The target is a DUF222 domain-containing protein from Gordonia, and the sequence used may be a single domain of it.

Target sequence: MATRTTVRTEFLCDVYTCALEGGIGYWSTCTDYRWSSDPRATVEESSGDPHVITLDTIARGVNSIVNGAAMIPDVQRRRIAAAVRTHDAETIDATDADAIVQAALFGSLVYG

Starting binder, an 83-residue minibinder: QSSYEIFKFFGKIKATRKQMRELRKPPDEEEAIRVFSIADEAYKESKKKGFSSKEAAKLIIKKLEGYREKYPLMFSILEKAAQ

Computed backbone of the complex, before any changes:
Amino acid sequence: MATRTTVRTEFLCDVYTCALEGGIGYWSTCTDYRWSSDPRATVEESSGDPHVITLDTIARGVNSIVNGAAMIPDVQRRRIAAAVRTHDAETIDATDADAIVQAALFGSLVYG
Amino acid sequence: QSSYEIFKFFGKIKATRKQMRELRKPPDEEEAIRVFSIADEAYKESKKKGFSSKEAAKLIIKKLEGYREKYPLMFSILEKAAQ
């Protein structure tokens, strides 16, 4: 694993917090949330299945959306890809952050 | 260590994304983890009592009064909600 740049890390952190604090709450329950220097969260689906979300999780979700592997709407894919290219988390809303997490965990939008 | 509910509360009482980012970069991380845990427990207590956001903010301020000088941003956000 190559070391992330500071700009990349900050982008991923902003997406992570947007997802955990707003985007994924309708399908998950957060049981552990680390918001500081080592971002890591444990969430459970309503079925009880647990997932650990880290910056690596966010990176995988972003990468799978940008490379086209994740099954999401084209408009959303293009918007996320543009934000990734410019490291501009301001254009990533809660719905986009949710899509990024679901892409990482499930490969597609399972919820919503 | 979970401070999940208190960060959602800050968003509910209209802390901006920039303010939330600053809250997550405290000069003393170990102390801040404890401070936000205290805030989180106070918020959970307020929810059990059916408190409004205003009343919840007042309870949190009361529980953390000794930390006011060290956490001016957090108190600024809470005080606005407590008005």

The site on the target spans helical residues D14, V15, T17, C18, L20, E21, A89 and E90, a strand from C30 to R34, and loop residues W35, S36, I92 and D93. All structures and outcomes here are computed predictions, with nothing measured at the bench. Each round makes its replacements in the binder and compares the variant with the running best.

## Round 1: Y4H

What does Y4H do in the binder's N-terminal loop?

Result: The variant scores above the starting design, and Y4H is carried forward. Tyrosine hydrogen-bonds to the backbone of target L20 and packs against target L20, C30 and Y33. Histidine keeps all of this except the packing on L20. Its smaller polar ring may fit more comfortably, though no new contact explains the gain.

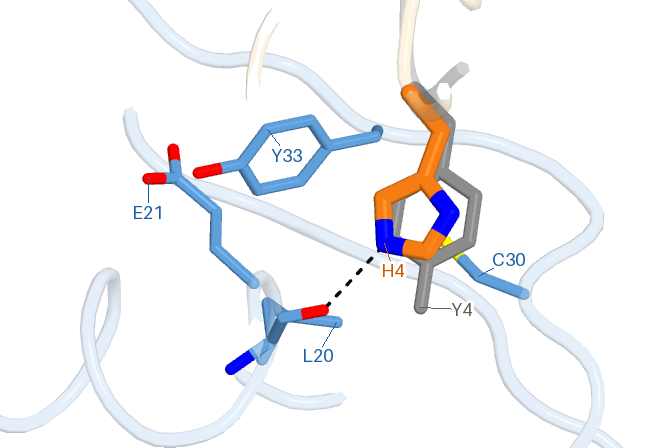
Y4H beside target L20, E21, C30 and Y33, with the old side chain gray, the new one orange and target residues blue. The close-ups each come from a single predicted structure, whose polar contacts are dashed; only those that persist from model to model count as bonds in the text.

## Round 2: R21H

How does R21H, in the binder's second helix, fare?

Result: Predicted binding is far weaker, and the replacement is dropped. Arginine forms salt bridges with target D14 and E90, while the histidine variant cannot be placed with confidence. Shorter and mostly uncharged, histidine is probably a poor partner for these acids.

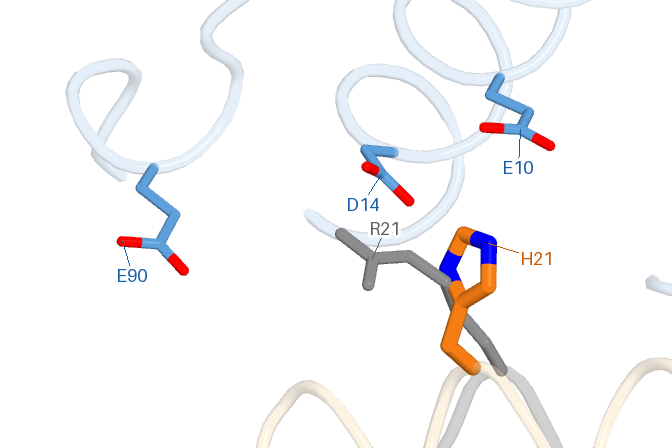
R21H with target E10, D14 and E90.

## Round 3: S2L

What happens with S2L, near the binder's N-terminus?

Result: The ranking is about level, so serine stays. It only grazes target T31, D32 and Y33, whereas leucine packs against T31 and D32. Hydrophobic bulk may have little to gain against these polar strand residues.

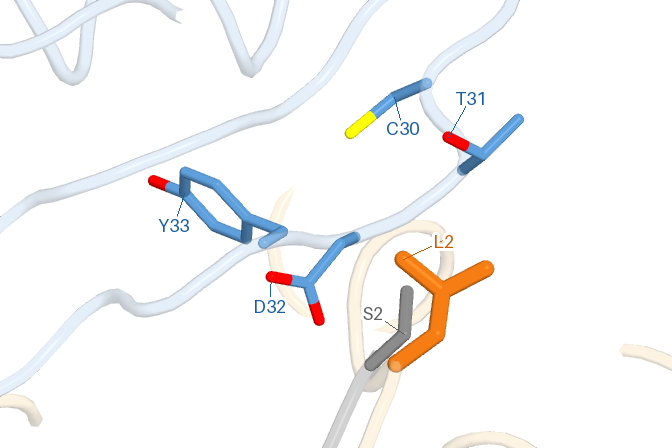
S2L beside target C30, T31, D32 and Y33.

## Round 4: R17E

What does R17E do in the binder's second helix?

Result: The variant ranks far worse and is set aside. Arginine donates hydrogen bonds to the backbone of target A89 and I92 and lies against target E90. With glutamate, no reliable pose emerges. It cannot donate those bonds, and its negative charge is likely repelled by the acidic surroundings.

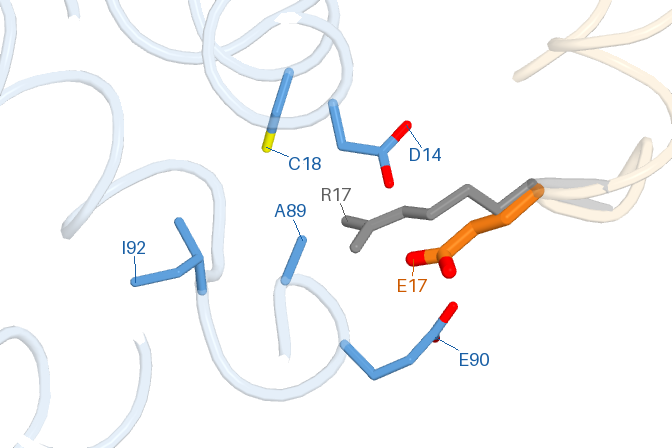
R17E, with the variant laid onto the earlier design's pose, near target D14, C18, A89, E90 and I92.

## Round 5: Q1N

How does Q1N, at the tip of the binder's chain, compare?

Result: Predicted binding is essentially unchanged, and Q1N is not kept. Glutamine has no lasting contact with the target, and the shorter asparagine just brushes target Y33. Binder R17 also loses its packing on target E90, with no evident net cost.

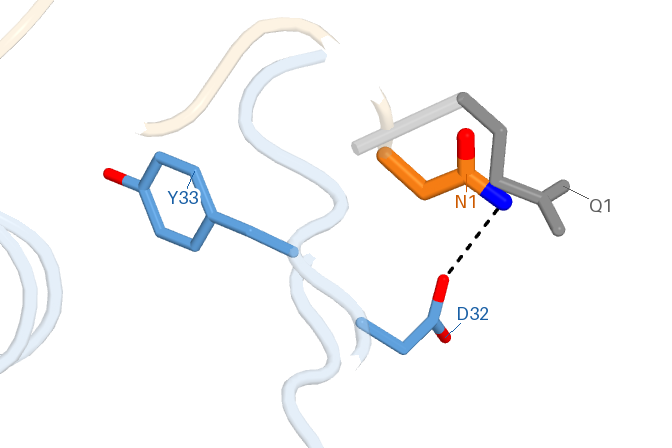
Q1N near target D32 and Y33.

## Round 6: S2N/K8I

What comes of S2N/K8I, in the binder's N-terminal loop and first helix?

Result: The pair is computed to be favorable, and both replacements join the running best. Asparagine, like serine, only skims the target strand, now including C30. Isoleucine packs against target E21 as lysine did, but offers a branched, uncharged surface. The contacts change too little to explain the gain, and neither replacement can take the credit alone.

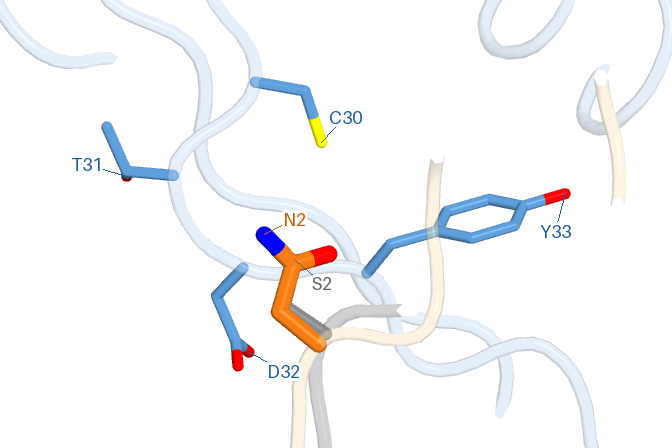
S2N beside target C30, T31, D32 and Y33.

## Round 7: E29Y

What does E29Y do in the binder's third helix?

Result: The variant scores about the same, so glutamate remains. It hydrogen-bonds to target S36 and S37 and packs on S36, which tyrosine merely grazes. The binder also shifts: its H4 trades contacts with target L20 and C30 for a backbone hydrogen bond with target Y33, and its I8 settles against target C30 and Y33. Either the glutamate's bonds matter little or the new contacts make up for them.

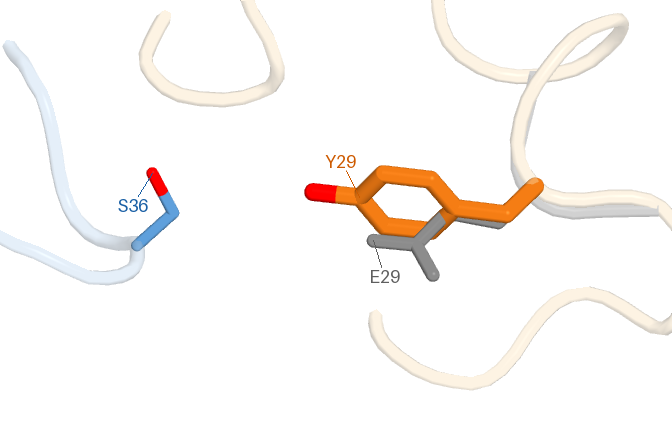
E29Y near target S36, with the old binder laid onto the new pose.

## Round 8: R24V

How does R24V, in the binder's second helix, fare?

Result: It scores far below the running best and is discarded. Arginine lies against target T17 and W35 and forms a salt bridge with target E21. The valine variant has no dependable placement. Valine lacks both the charge and the reach, which probably leaves the acid and the tryptophan ring without this partner.

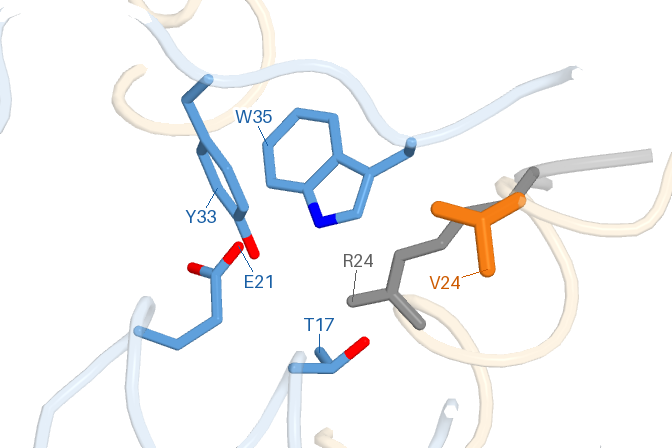
R24V with target T17, E21, Y33 and W35.

## Round 9: K14G

What happens with K14G, in the loop between the binder's first two helices?

Result: Predicted binding is stronger, and K14G is carried forward. Neither residue touches the target consistently, so contacts do not account for this. Glycine allows backbone angles that other residues resist, and it may ease the turn between the helices.

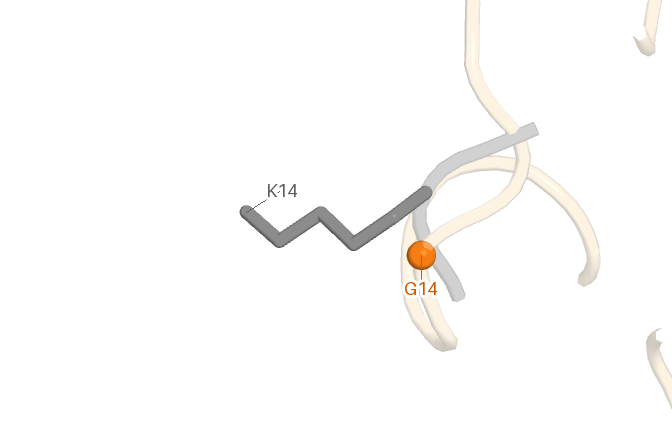
K14G, with no target residue close enough to be drawn.

## Round 10: R21L/L23M

What does R21L/L23M do in the binder's second helix?

Result: The pair ranks far worse, and neither replacement is kept. Leucine at 21 gives up the salt bridges to target D14 and E90, and methionine at 23 loses a faint contact with target W35. The pose shifts, moving binder I8 from target E21 to C30 and Y33. Given round 2, losing the arginine is the likelier cause, although the two changes are not separated here.

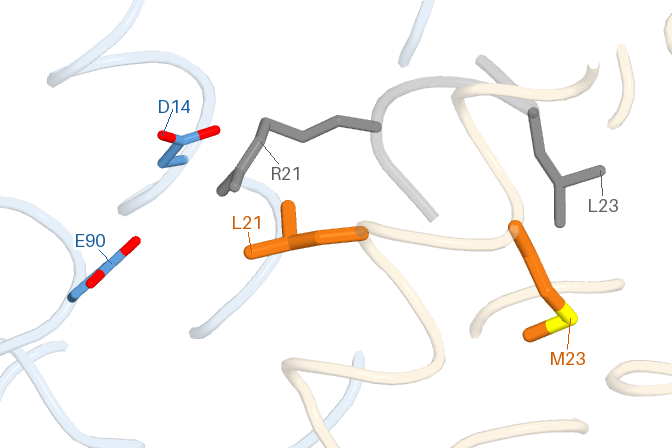
R21L/L23M with target D14 and E90.

## Round 11: R21H

How does R21H fare in the second helix now that the binder carries S2N/K8I/K14G?

Result: It is computed to be unfavorable, though less severely than in round 2, and arginine stays. Histidine holds no steady contact in place of the salt bridges to target D14 and E90. The pose shifts, with binder H4 leaving target L20 and C30 to lie along target Y33, R34 and W35. Every variant at position 21 fits the idea that this acidic patch prefers a long, positive side chain.

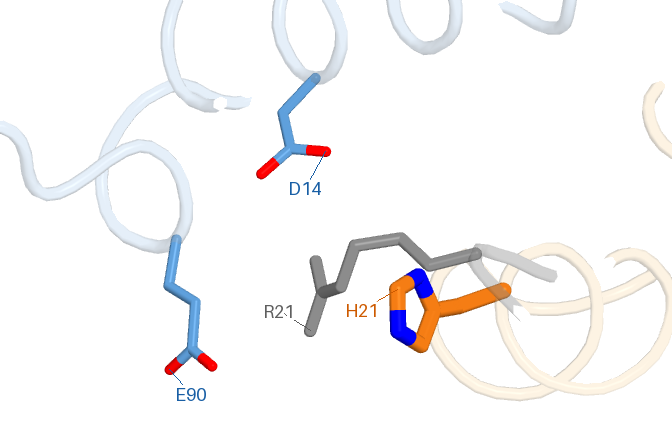
R21H with target D14 and E90.

## Round 12: S46A

What does S46A do in the binder's third helix?

Result: The ranking hardly moves, and the running best is unchanged. Alanine generally suits helices, but neither it nor serine makes steady contact with the target. Binder H4 shifts toward target Y33, R34 and W35 as in round 11, without a net benefit.

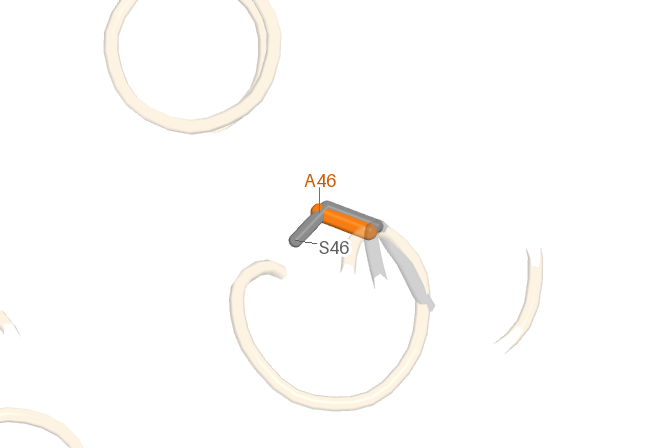
S46A, with the old binder laid onto the new pose and no target residue close enough to be drawn.

## Round 13: I33M

How does I33M, in the binder's third helix, compare?

Result: Predicted binding is weaker, so isoleucine is retained. It lightly touches target W35 and S36, and methionine loses that contact. The pose shifts, taking binder H4 toward target Y33 and W35 and letting binder E5 hydrogen-bond to the backbone of target D32. So faint a lost contact hardly explains the drop, but the more flexible methionine may support the binder's own packing less well.

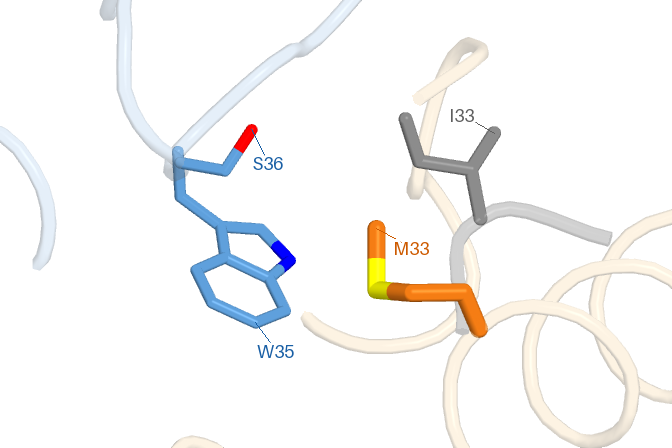
I33M near target W35 and S36.

## Round 14: S3P

What happens with S3P in the binder's N-terminal loop?

Result: The variant scores far below the running best and is dropped. Serine and proline both just brush target Y33 and W35, so the contacts offer no explanation. Proline restricts the backbone and removes its amide hydrogen, which could disturb neighboring binder H4 or the start of the first helix.

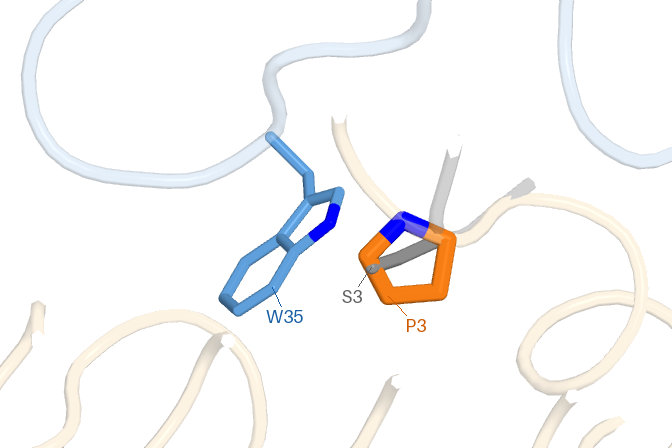
S3P near target W35.

## Round 15: F10L

What does F10L do in the binder's first helix?

Result: It ranks better and becomes the running best. Neither residue has a steady target contact, but the pose shifts. Binder H4 leaves target L20 and C30, hydrogen-bonds to the backbone of target Y33 and W35, and packs against target R34, while binder I8 leaves target E21. Similar shifts accompany level and worse outcomes, so this cannot be the whole explanation. The smaller leucine may improve packing within the binder.

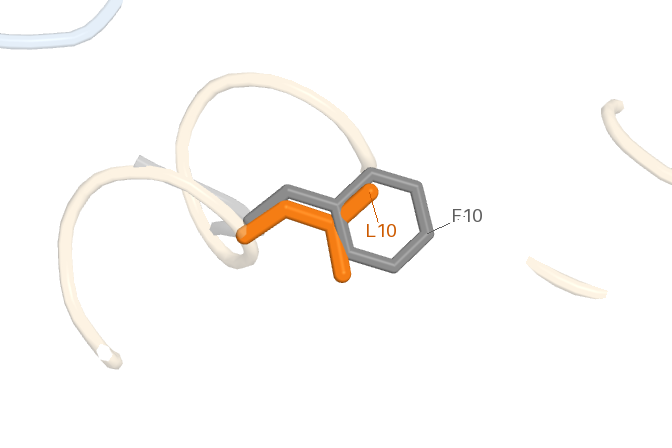
F10L, with the old binder laid onto the new pose and no target residue close enough to be drawn.

## Round 16: R24K

How does R24K, in the binder's second helix, fare?

Result: The replacement is computed to be unfavorable, and arginine stays. Lysine keeps the salt bridge to target E21 and the packing on target W35, but no longer packs on target T17. Binder H4 also loses contacts with target R34 and W35. Read alongside R24V, this suggests that charge and length help, and that arginine's broad, flat tip adds a fit that lysine cannot match.

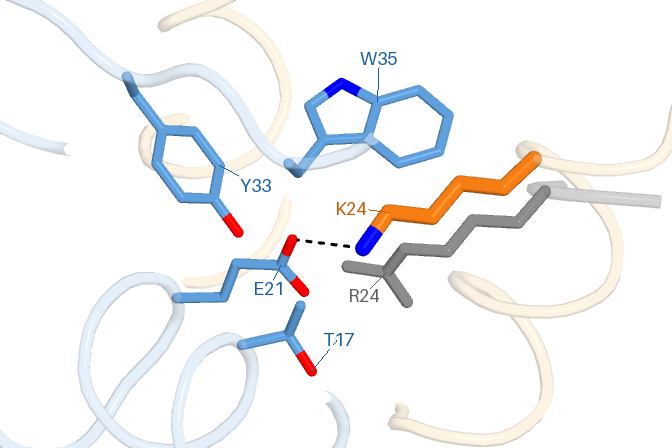
R24K with target T17, E21, Y33 and W35.

## The final design

The best design overall carries S2N/Y4H/K8I/F10L/K14G. It ranks far better than the start, and its interface is predicted with confidence.

Final sequence: QNSHEIFIFLGKIGATRKQMRELRKPPDEEEAIRVFSIADEAYKESKKKGFSSKEAAKLIIKKLEGYREKYPLMFSILEKAAQ

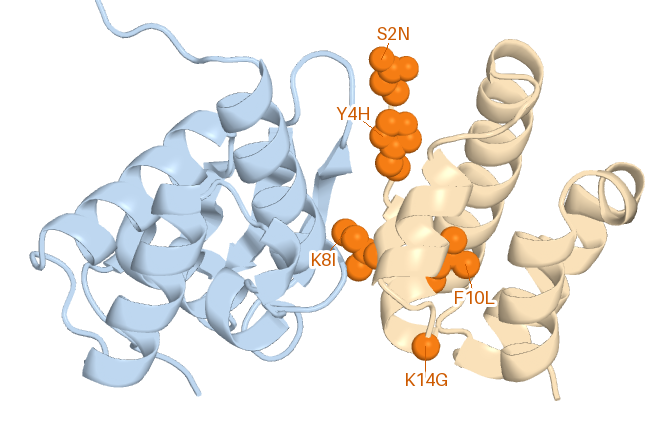
The whole final complex, with the target pale blue, the binder pale orange and side chains that differ from the start as orange spheres.

## What this target wants

The predictions favor arginines along the binder's second helix, facing the target's acidic surface. In the final model, R17 hydrogen-bonds to the backbone of target D14, A89 and I92 and packs on target C18. R21 pairs with target E90, and R24 pairs with target E21 while resting on target T17 and W35.

Along the target's strand and the loop after it, they favor a compact polar ring at binder position 4, where histidine packs and hydrogen-bonds along target Y33 to W35. Hydrophobic side chains complete the modelled interface, though none is tested alone: binder I8 meets target C30 and Y33, and binder F7 and F36 meet target W35. Away from the contact surface, leucine at binder position 10 and glycine at 14 are favored, probably through the binder's own shape.

The predictions argue against an acid at binder position 17, histidine at 21, valine or even lysine at 24, proline at 3 and methionine at 33. The single replacements tried at binder positions 1, 2, 29 and 46 make little computed difference.